Researcher: An arginine on a strand of the target, a GrpB family protein from the FCB group, meets several side chains of this nanobody.

The target sequence: MPLVQTKIIPTDTESGISLNNLKKEELGKLFPIIIKDYSDTWPDLYASEAKLLTDSFSHTEIVRIDHIGSTAIPGLKSKPTIDILLQITEQIDISKLKDIFTTLGYLINDHPENPAPHLTYVKGYTSQGFKGQAYHVHIRYGGDWDEIRFRDYLIRHEEIAKEYETLKLELAEKYPNDREAYTASKTEWIERINTLTRKQCNGAQRILDTLPV

The starting nanobody: EVQLLESGGGEVQPGGSLRLSCAASGFTFSIYSMSWYRQAPGKQREWVSTILPGGVTLYAESVKGRFTISRDNAKNTLYLQMSSLRAEDTAVYYCAKHPLGSVILGSDNPGGIYWGQGTLVTVKP

Structure prediction before any mutation:
């Protein structure tokens, strides 16, 4: 559910950049919550990164790639982070995948409570703060993911998207340097929407499953 | 109402060329990823190529270097320029519209792809 807006916990690298050694307060100052107006460049940034990722794998290793999160919703103010959901096949070599992401300049952001294979990759985070465009790539096996339904629902329901935007602006003002509190405070709202979209999907599925035909 | 109308199919000799067109209406063409898929007799529909709204292109390995996908947003038209055609390229070619923000490569994804009616390409031996 809050995986689209998961906190950033990059792993150590041999380069000597150790974001894992920073305390919560230090990370909050290094990576403040800044909400920006929607930018028409966000789809272009997604498209360029999607090509880079897709070209790095066989097309049979990838089920689909989606622009998700707030930057995927036209007109919505948000943090300028490009969130990408990359759905892979179960036959992919995870070691190869990790090598590819490392070569592309990503840092691993493992989170054991995330769905298998428990991998998230981030780019644009350094010991000196943001550098360039921030990307989050969420690795999943093929499935019916809340993040896609959430994006699609907000695209279709502009008034709900504006409600979410208002919440984010309030939370960014309240927690400008506490990414964990910001993310956690959105969870209840996001889960309400996810529950609604699951009911709509499950209700239609149950009706089809129970009809005599 | 979304409509996708393919044209430009036909018979061609091996090594020949064809240009497929897909006229789109009923949606804001310029903001969606568009694809070509194909289905040979007795086989599953397979992904061929995708073009994203900003013009970024993706190709299946089997067609890379031989096929060129393009779009004309002013005319709401998707194209596939096919060259160096081979017998294994014989198929019905389908224009496909992806949901906003999605690029779907698999044939079974429940992501809401809208399909055209298809145009037949036959490469004669």
């Amino acid at each position: 559910m809050p995986l689209v807006q998961t906190k950033i916990i990059p792993t150590d690298t041999e380069s000597g950049i150790s974001l894992n050694n920073l305390k919560k307060e230090e990370l909050g100052k290094l990576f403040p919550i800044i909400i920006k107006d929607y930018s028409d460049t966000w789809p272009d940034l997604y498209a360029s990164e999607a090509k880079l990722l897709t070209d790095s794998f066989s097309h049979t290793e990838i089920v689909r790639i989606d622009h998700i999160g707030s930057t995927a919703i036209p007109g919505l103010k948000s943090k300028p982070t490009i969130d990408i959901l990359l759905q892979i096949t179960e036959q992919i070599d995870i070691s190869k995948l990790k090598d590819i992401f490392t070569t592309l300049g990503y840092l691993i952001n493992d989170h054991p409570e995330n769905p298998a294979p428990h991998l998230t990759y981030v780019k644009g985070y350094t010991s000196q703060g943001f550098k360039g465009q921030a990307y989050h790539v969420h690795i999943r096996y093929g499935g019916d993911w809340d993040e896609i339904r959430f994006r699609d629902y907000l695209i279709r329901h502009e008034e709900i998207a504006k409600e979410y935007e208002t919440l984010k602006l309030e939370l960014a003002e309240k927690y400008p340097n506490d990414r964990e509190a910001y993310t956690a405070s959105k969870t209840e709202w996001i889960e309400r929407i996810n529950t609604l979209t699951r009911k709509q999907c499950n209700g239609a599925q149950r009706i089809l499953d129970t009809l005599p035909v | 109402e979304v409509q996708l109308l393919e044209s430009g199919g036909g018979e061609v000799q091996p090594g020949g060329s064809l240009r497929l067109s897909c006229a789109a209406s009923g949606f804001t063409f310029s903001i969606y990823s568009m694809s070509w898929y194909r289905q040979a007799p007795g086989k599953q529909r397979e992904w061929v190529s995708t073009i994203l709204p900003g013009g970024v292109t993706l190709y299946a390995e089997s067609v890379k270097g031989r096929f060129t996908i393009s779009r004309d947003n002013a005319k709401n038209t998707l194209y596939l320029q096919m060259s160096s055609l081979r017998a294994e390229d014989t198929a019905v070619y389908y224009c496909a519209k992806h949901p906003l923000g999605s690029v779907i490569l698999g044939s079974d994804n429940p992501g809401g792809i809208y399909w055209g009616q298809g145009t037949l390409v036959t490469v004669k031996p």

How do they fit together?

Modeller: Every structure and outcome here is an in silico prediction, not a measurement. Numbering each chain sequentially, that arginine is Arg64. The binder's CDR3 pairs with its strand, backbone to backbone, while CDR2 rests on a target helix.

Researcher: What does G54Y do in CDR2?

Modeller: It is predicted to weaken binding. Binder Gly54 has no steady partner, whereas tyrosine lies against target Pro43 and Asp44, and binder Leu100 gains a backbone hydrogen bond to target Arg151. These added contacts don't explain the loss, and glycine stays.

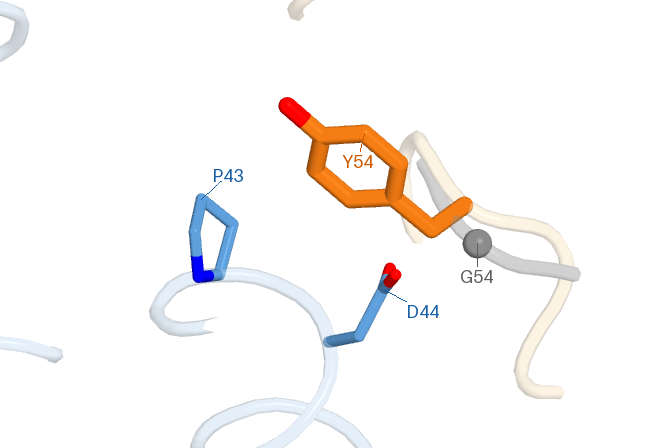
G54Y beside target Pro43 and Asp44, with the old residue gray, the new orange and the target blue. Throughout, dashed lines are the polar contacts of just the one model drawn; a bond that most other predictions lack is treated as absent in the text.

Researcher: And V56T+L100V+G101L, across CDR2 and CDR3?

Modeller: Predicted binding is much weaker, with no reliable pose. In the parent sequence, the best so far, Val56 touches target Lys51, Leu100 touches target Pro74 and Ile155, and Gly101's backbone bonds to target His67 and Arg151. No single mutation can be blamed.

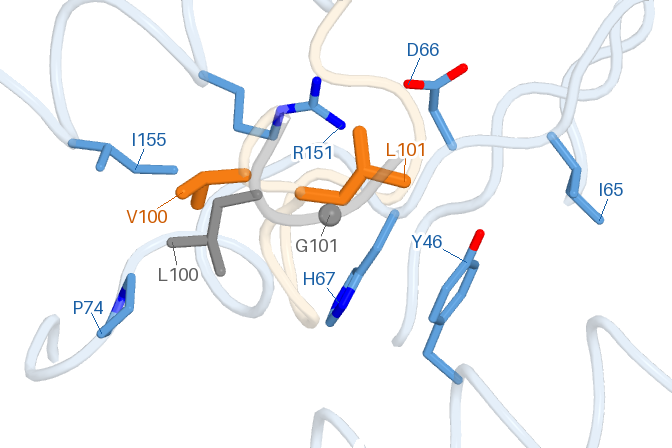
G101L and L100V overlaid on the parent pose, with target His67, Pro74, Arg151 and Ile155.

Researcher: What about L105I in CDR3?

Modeller: It is predicted to boost binding greatly and joins the parent sequence. Isoleucine keeps leucine's backbone bond to target Val63 and contact with Ile62, and also reaches His59. Binder Asn109 now touches target Val63 too. Branching near the backbone suits strands, which may help here.

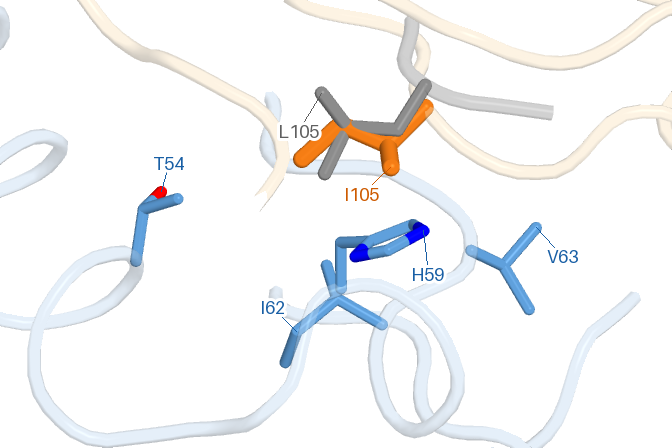
L105I with target Thr54, His59, Ile62 and Val63.

Researcher: How does Y32T+I104Y+N109S fare?

Modeller: The calculation strongly disfavors it, and its placement is uncertain. In the parent's CDR3, Ile104 leans on target Arg64 and Asn109 hydrogen-bonds to it, while Tyr32 in CDR1 has no stable contact. Disturbing the arginine's partners could matter, but the effects can't be separated.

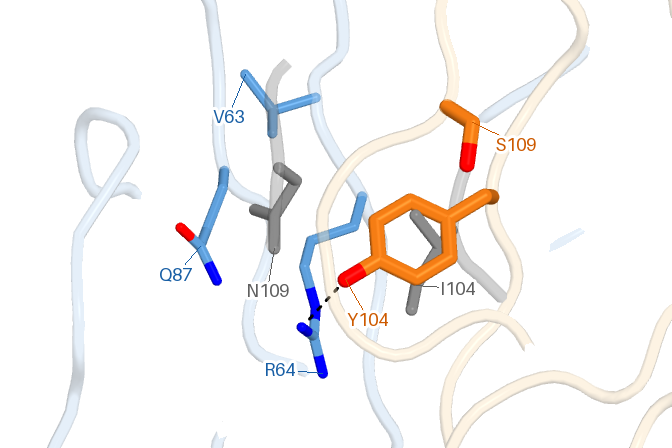
I104Y and N109S with target Val63, Arg64 and Gln87.

Researcher: And Y32W alone?

Modeller: That is expected to be a much weaker binder, without a dependable pose. Binder Tyr32 has no lasting hold on the target, so contacts offer no explanation. Perhaps it supports the binding loops in a way the larger tryptophan cannot.

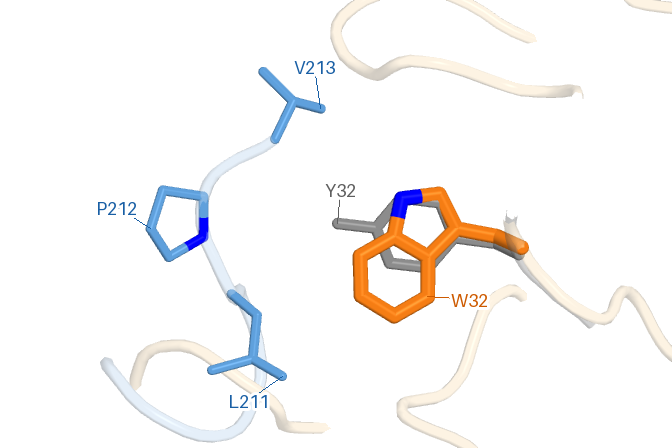
Y32W overlaid on the parent pose, with target Leu211, Pro212 and Val213.

Researcher: What happens with I105N?

Modeller: Predicted binding is far weaker, and no clear pose emerges. Asparagine is about isoleucine's size but polar, so it probably substitutes poorly in the packing against target His59 and Ile62.

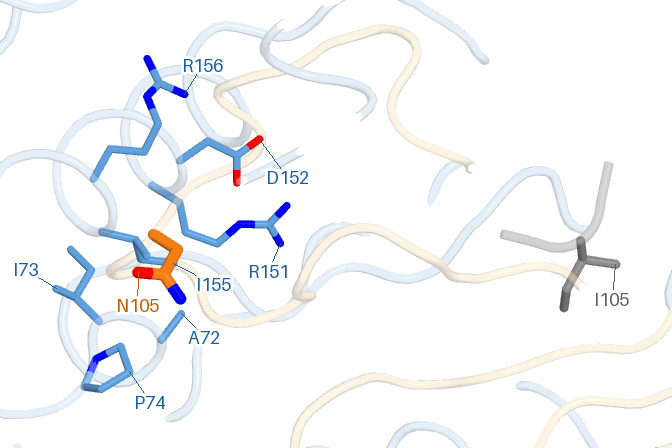
I105N overlaid on the parent pose, with target Pro74, Arg151, Asp152 and Ile155.

Researcher: How about L52V in CDR2?

Modeller: It is predicted to diminish binding sharply, leaving the complex uncertain. Binder Leu52 rests on target Ala47. Valine is also hydrophobic but shorter, and may not reach that helix.

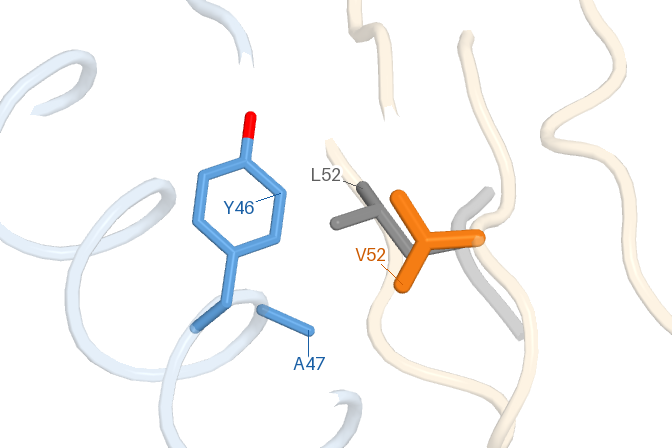
L52V with target Tyr46 and Ala47.

Researcher: What does the round with Y32L+L58Q+S102D show?

Modeller: It is heavily disfavored by the calculation, with no trustworthy pose. In the parent, Leu58 in CDR2 lies against target Lys51 and Thr54, and Ser102 in CDR3 hydrogen-bonds to target Arg64, Asp66 and Arg151. Aspartate might suit the arginines yet repel Asp66, though either accompanying mutation could also be responsible.

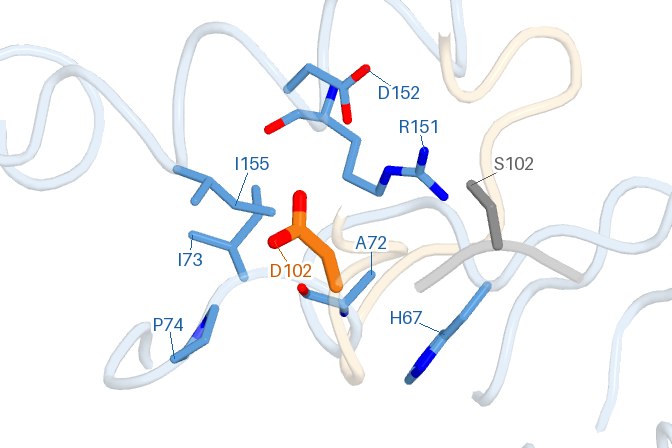
S102D overlaid on the parent pose, with target His67, Pro74, Arg151 and Asp152.

Researcher: And F27S in CDR1?

Modeller: Predicted binding is essentially unchanged. Neither phenylalanine nor serine engages the target steadily, and the parent sequence keeps Phe27.

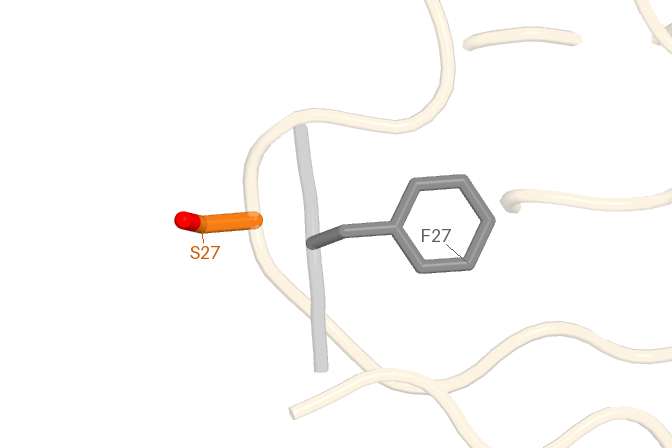
F27S with the parent overlaid on the variant's pose and no target residue near enough to draw.

Researcher: What does S102Y do?

Modeller: It is predicted to weaken binding greatly, and the binder can't be placed reliably. Tyrosine keeps a hydroxyl but carries it on a long ring, probably too bulky for serine's place among target Arg64, Asp66 and Arg151.

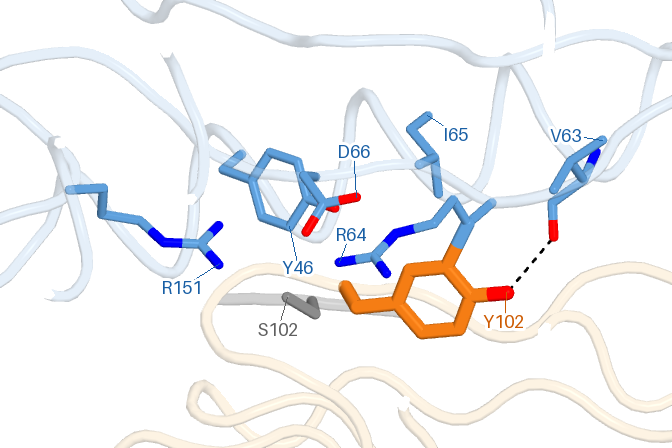
S102Y with target Tyr46, Arg64, Asp66 and Arg151.

Researcher: And V56E?

Modeller: Predicted binding is much weaker, with no settled pose. The parent's Val56 sits against target Ala47 and Lys51. Glutamate could in principle pair with lysine, but this spot seems to prefer compact, nonpolar packing.

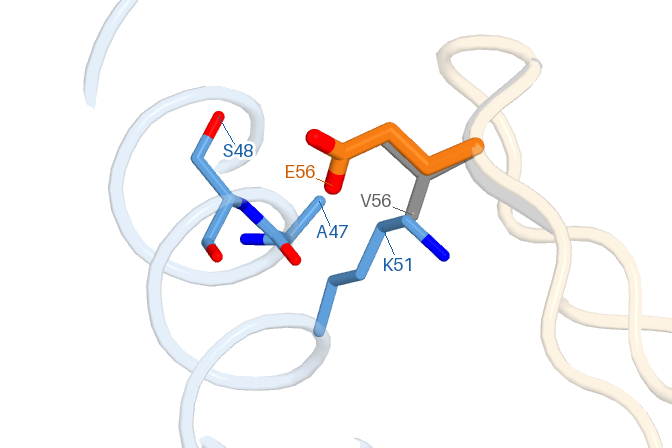
V56E overlaid on the parent pose, with target Ala47, Ser48 and Lys51.

Researcher: How does P53T in CDR2 fare?

Modeller: It is predicted to strengthen binding and is carried forward. Proline has no steady contact, whereas threonine hydrogen-bonds to target Asp44. Unlike proline, threonine can donate a hydrogen bond to an acidic group, which plausibly explains the gain.

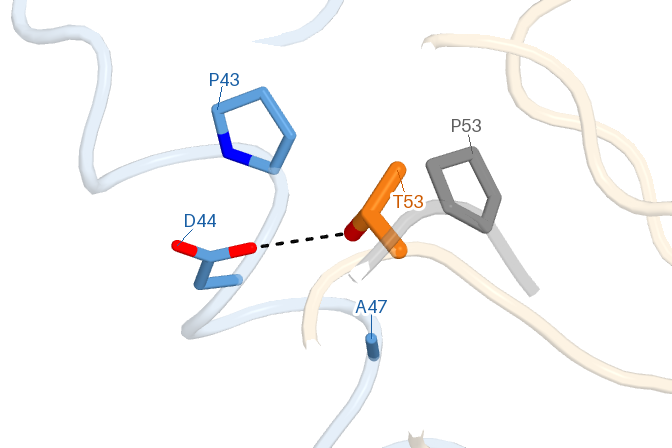
P53T with target Pro43, Asp44 and Ala47.

Researcher: What about L52M+G106A+P110L?

Modeller: The calculation favors it, and it becomes the parent sequence. Binder Met52, longer and more flexible than leucine, extends its contact from target Ala47 to Tyr46 and Ala50. In CDR3, Ala106 keeps glycine's backbone bond to target Val63 and adds packing there. Binder Pro110 only grazes target Arg64, and leucine there has no steady partner. The added packing may help, but no mutation earns the credit alone.

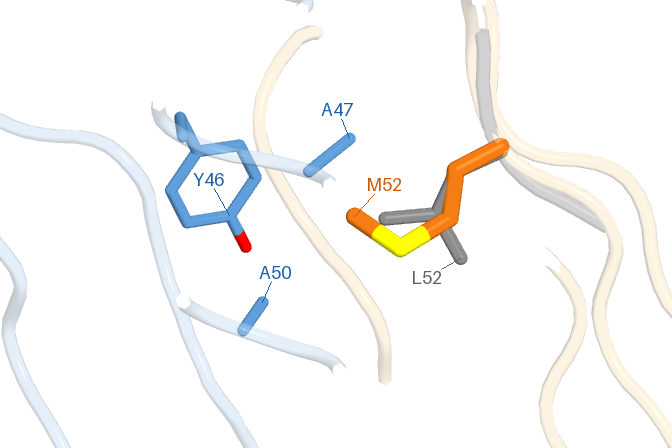
L52M with target Tyr46, Ala47 and Ala50.

Researcher: And I105S?

Modeller: That is expected to be a far weaker binder, lacking a credible pose. Serine could still offer a backbone bond to target Val63, so, as with asparagine, lost packing against His59 and Ile62 is the likelier cause.

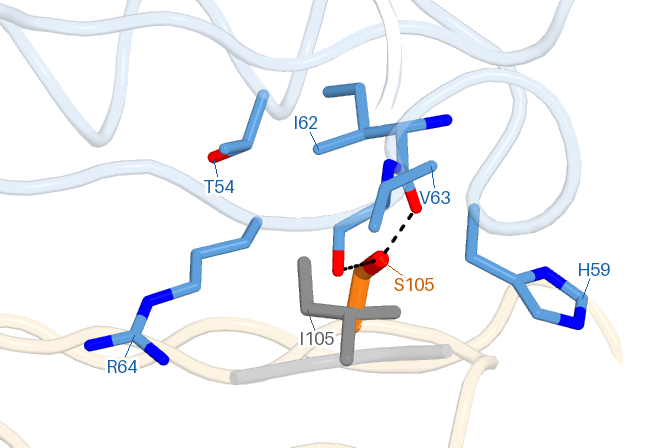
I105S with target Thr54, His59, Ile62 and Val63.

Researcher: What happens with G101H?

Modeller: It is predicted to diminish binding severely, and the pose is unresolved. Binder Gly101 brings its backbone close enough to bond with target His67 and Arg151, which may leave no room for a ring.

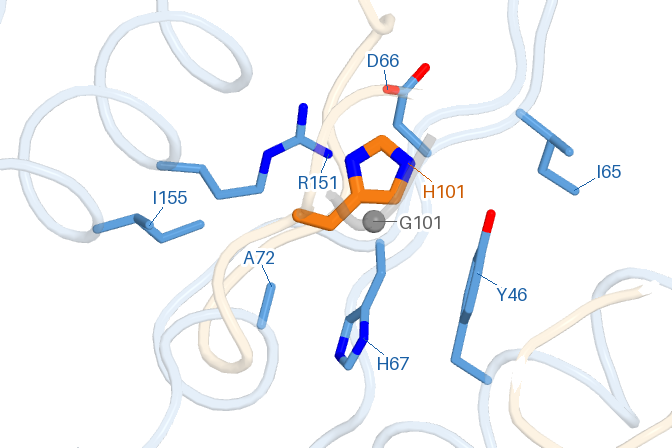
G101H overlaid on the parent pose, with target Asp66, His67 and Arg151.

Researcher: And G101K?

Modeller: Predicted binding is again far weaker, with no convincing pose. Flexible lysine fares poorly too, as does the leucine-containing combination, suggesting that the position needs glycine's small size or backbone freedom.

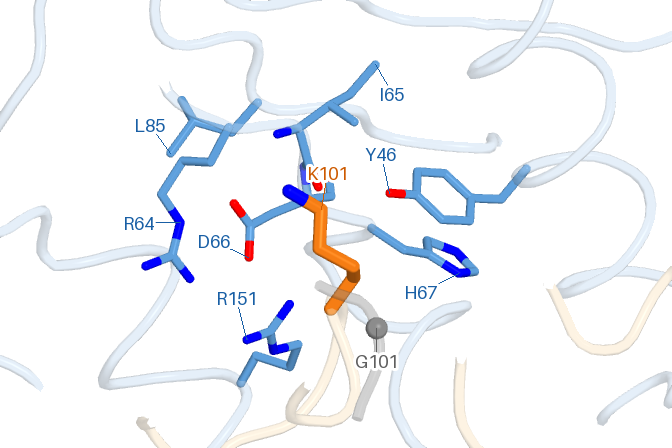
G101K overlaid on the parent pose, with target Arg64, Asp66, His67 and Arg151.

Researcher: Which design comes out best?

Modeller: The one carrying L52M+P53T+L105I+G106A+P110L, which has a confidently modelled interface and much stronger predicted binding than the start.

Its sequence: EVQLLESGGGEVQPGGSLRLSCAASGFTFSIYSMSWYRQAPGKQREWVSTIMTGGVTLYAESVKGRFTISRDNAKNTLYLQMSSLRAEDTAVYYCAKHPLGSVIIASDNLGGIYWGQGTLVTVKP

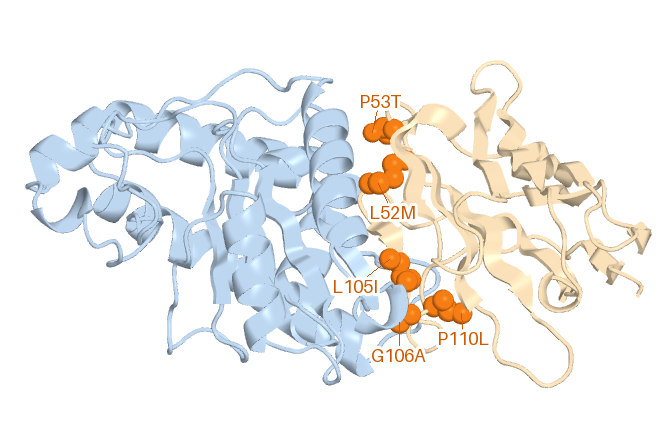
The whole final complex, with the target pale blue, the binder pale orange and side chains that differ from the start as orange spheres.

Researcher: So what does this target want from a binder?

Modeller: The predictions favor a CDR3 whose backbone pairs with target Val63, Ile65 and His67. In that loop, they favor glycine at 101, a small hydroxyl at 102 among the target's charged residues, and isoleucine at 105 against target His59 and Ile62. Binder Leu100, Val103, Ile104 and Ala106 supply nonpolar packing around them.

In CDR2, the favored design has a long hydrophobic side chain at 52, a hydrogen-bond donor at 53 for target Asp44, and nonpolar Val56 and Leu58 against target Lys51. Framework Trp47 and Ala60 cover target His59.

On the binder, the predictions argue against bulk at 101 or 102, polar residues at 105, a shorter side chain at 52, glutamate at 56, tyrosine at 54, and tryptophan at 32, even though Tyr32 makes no steady contact.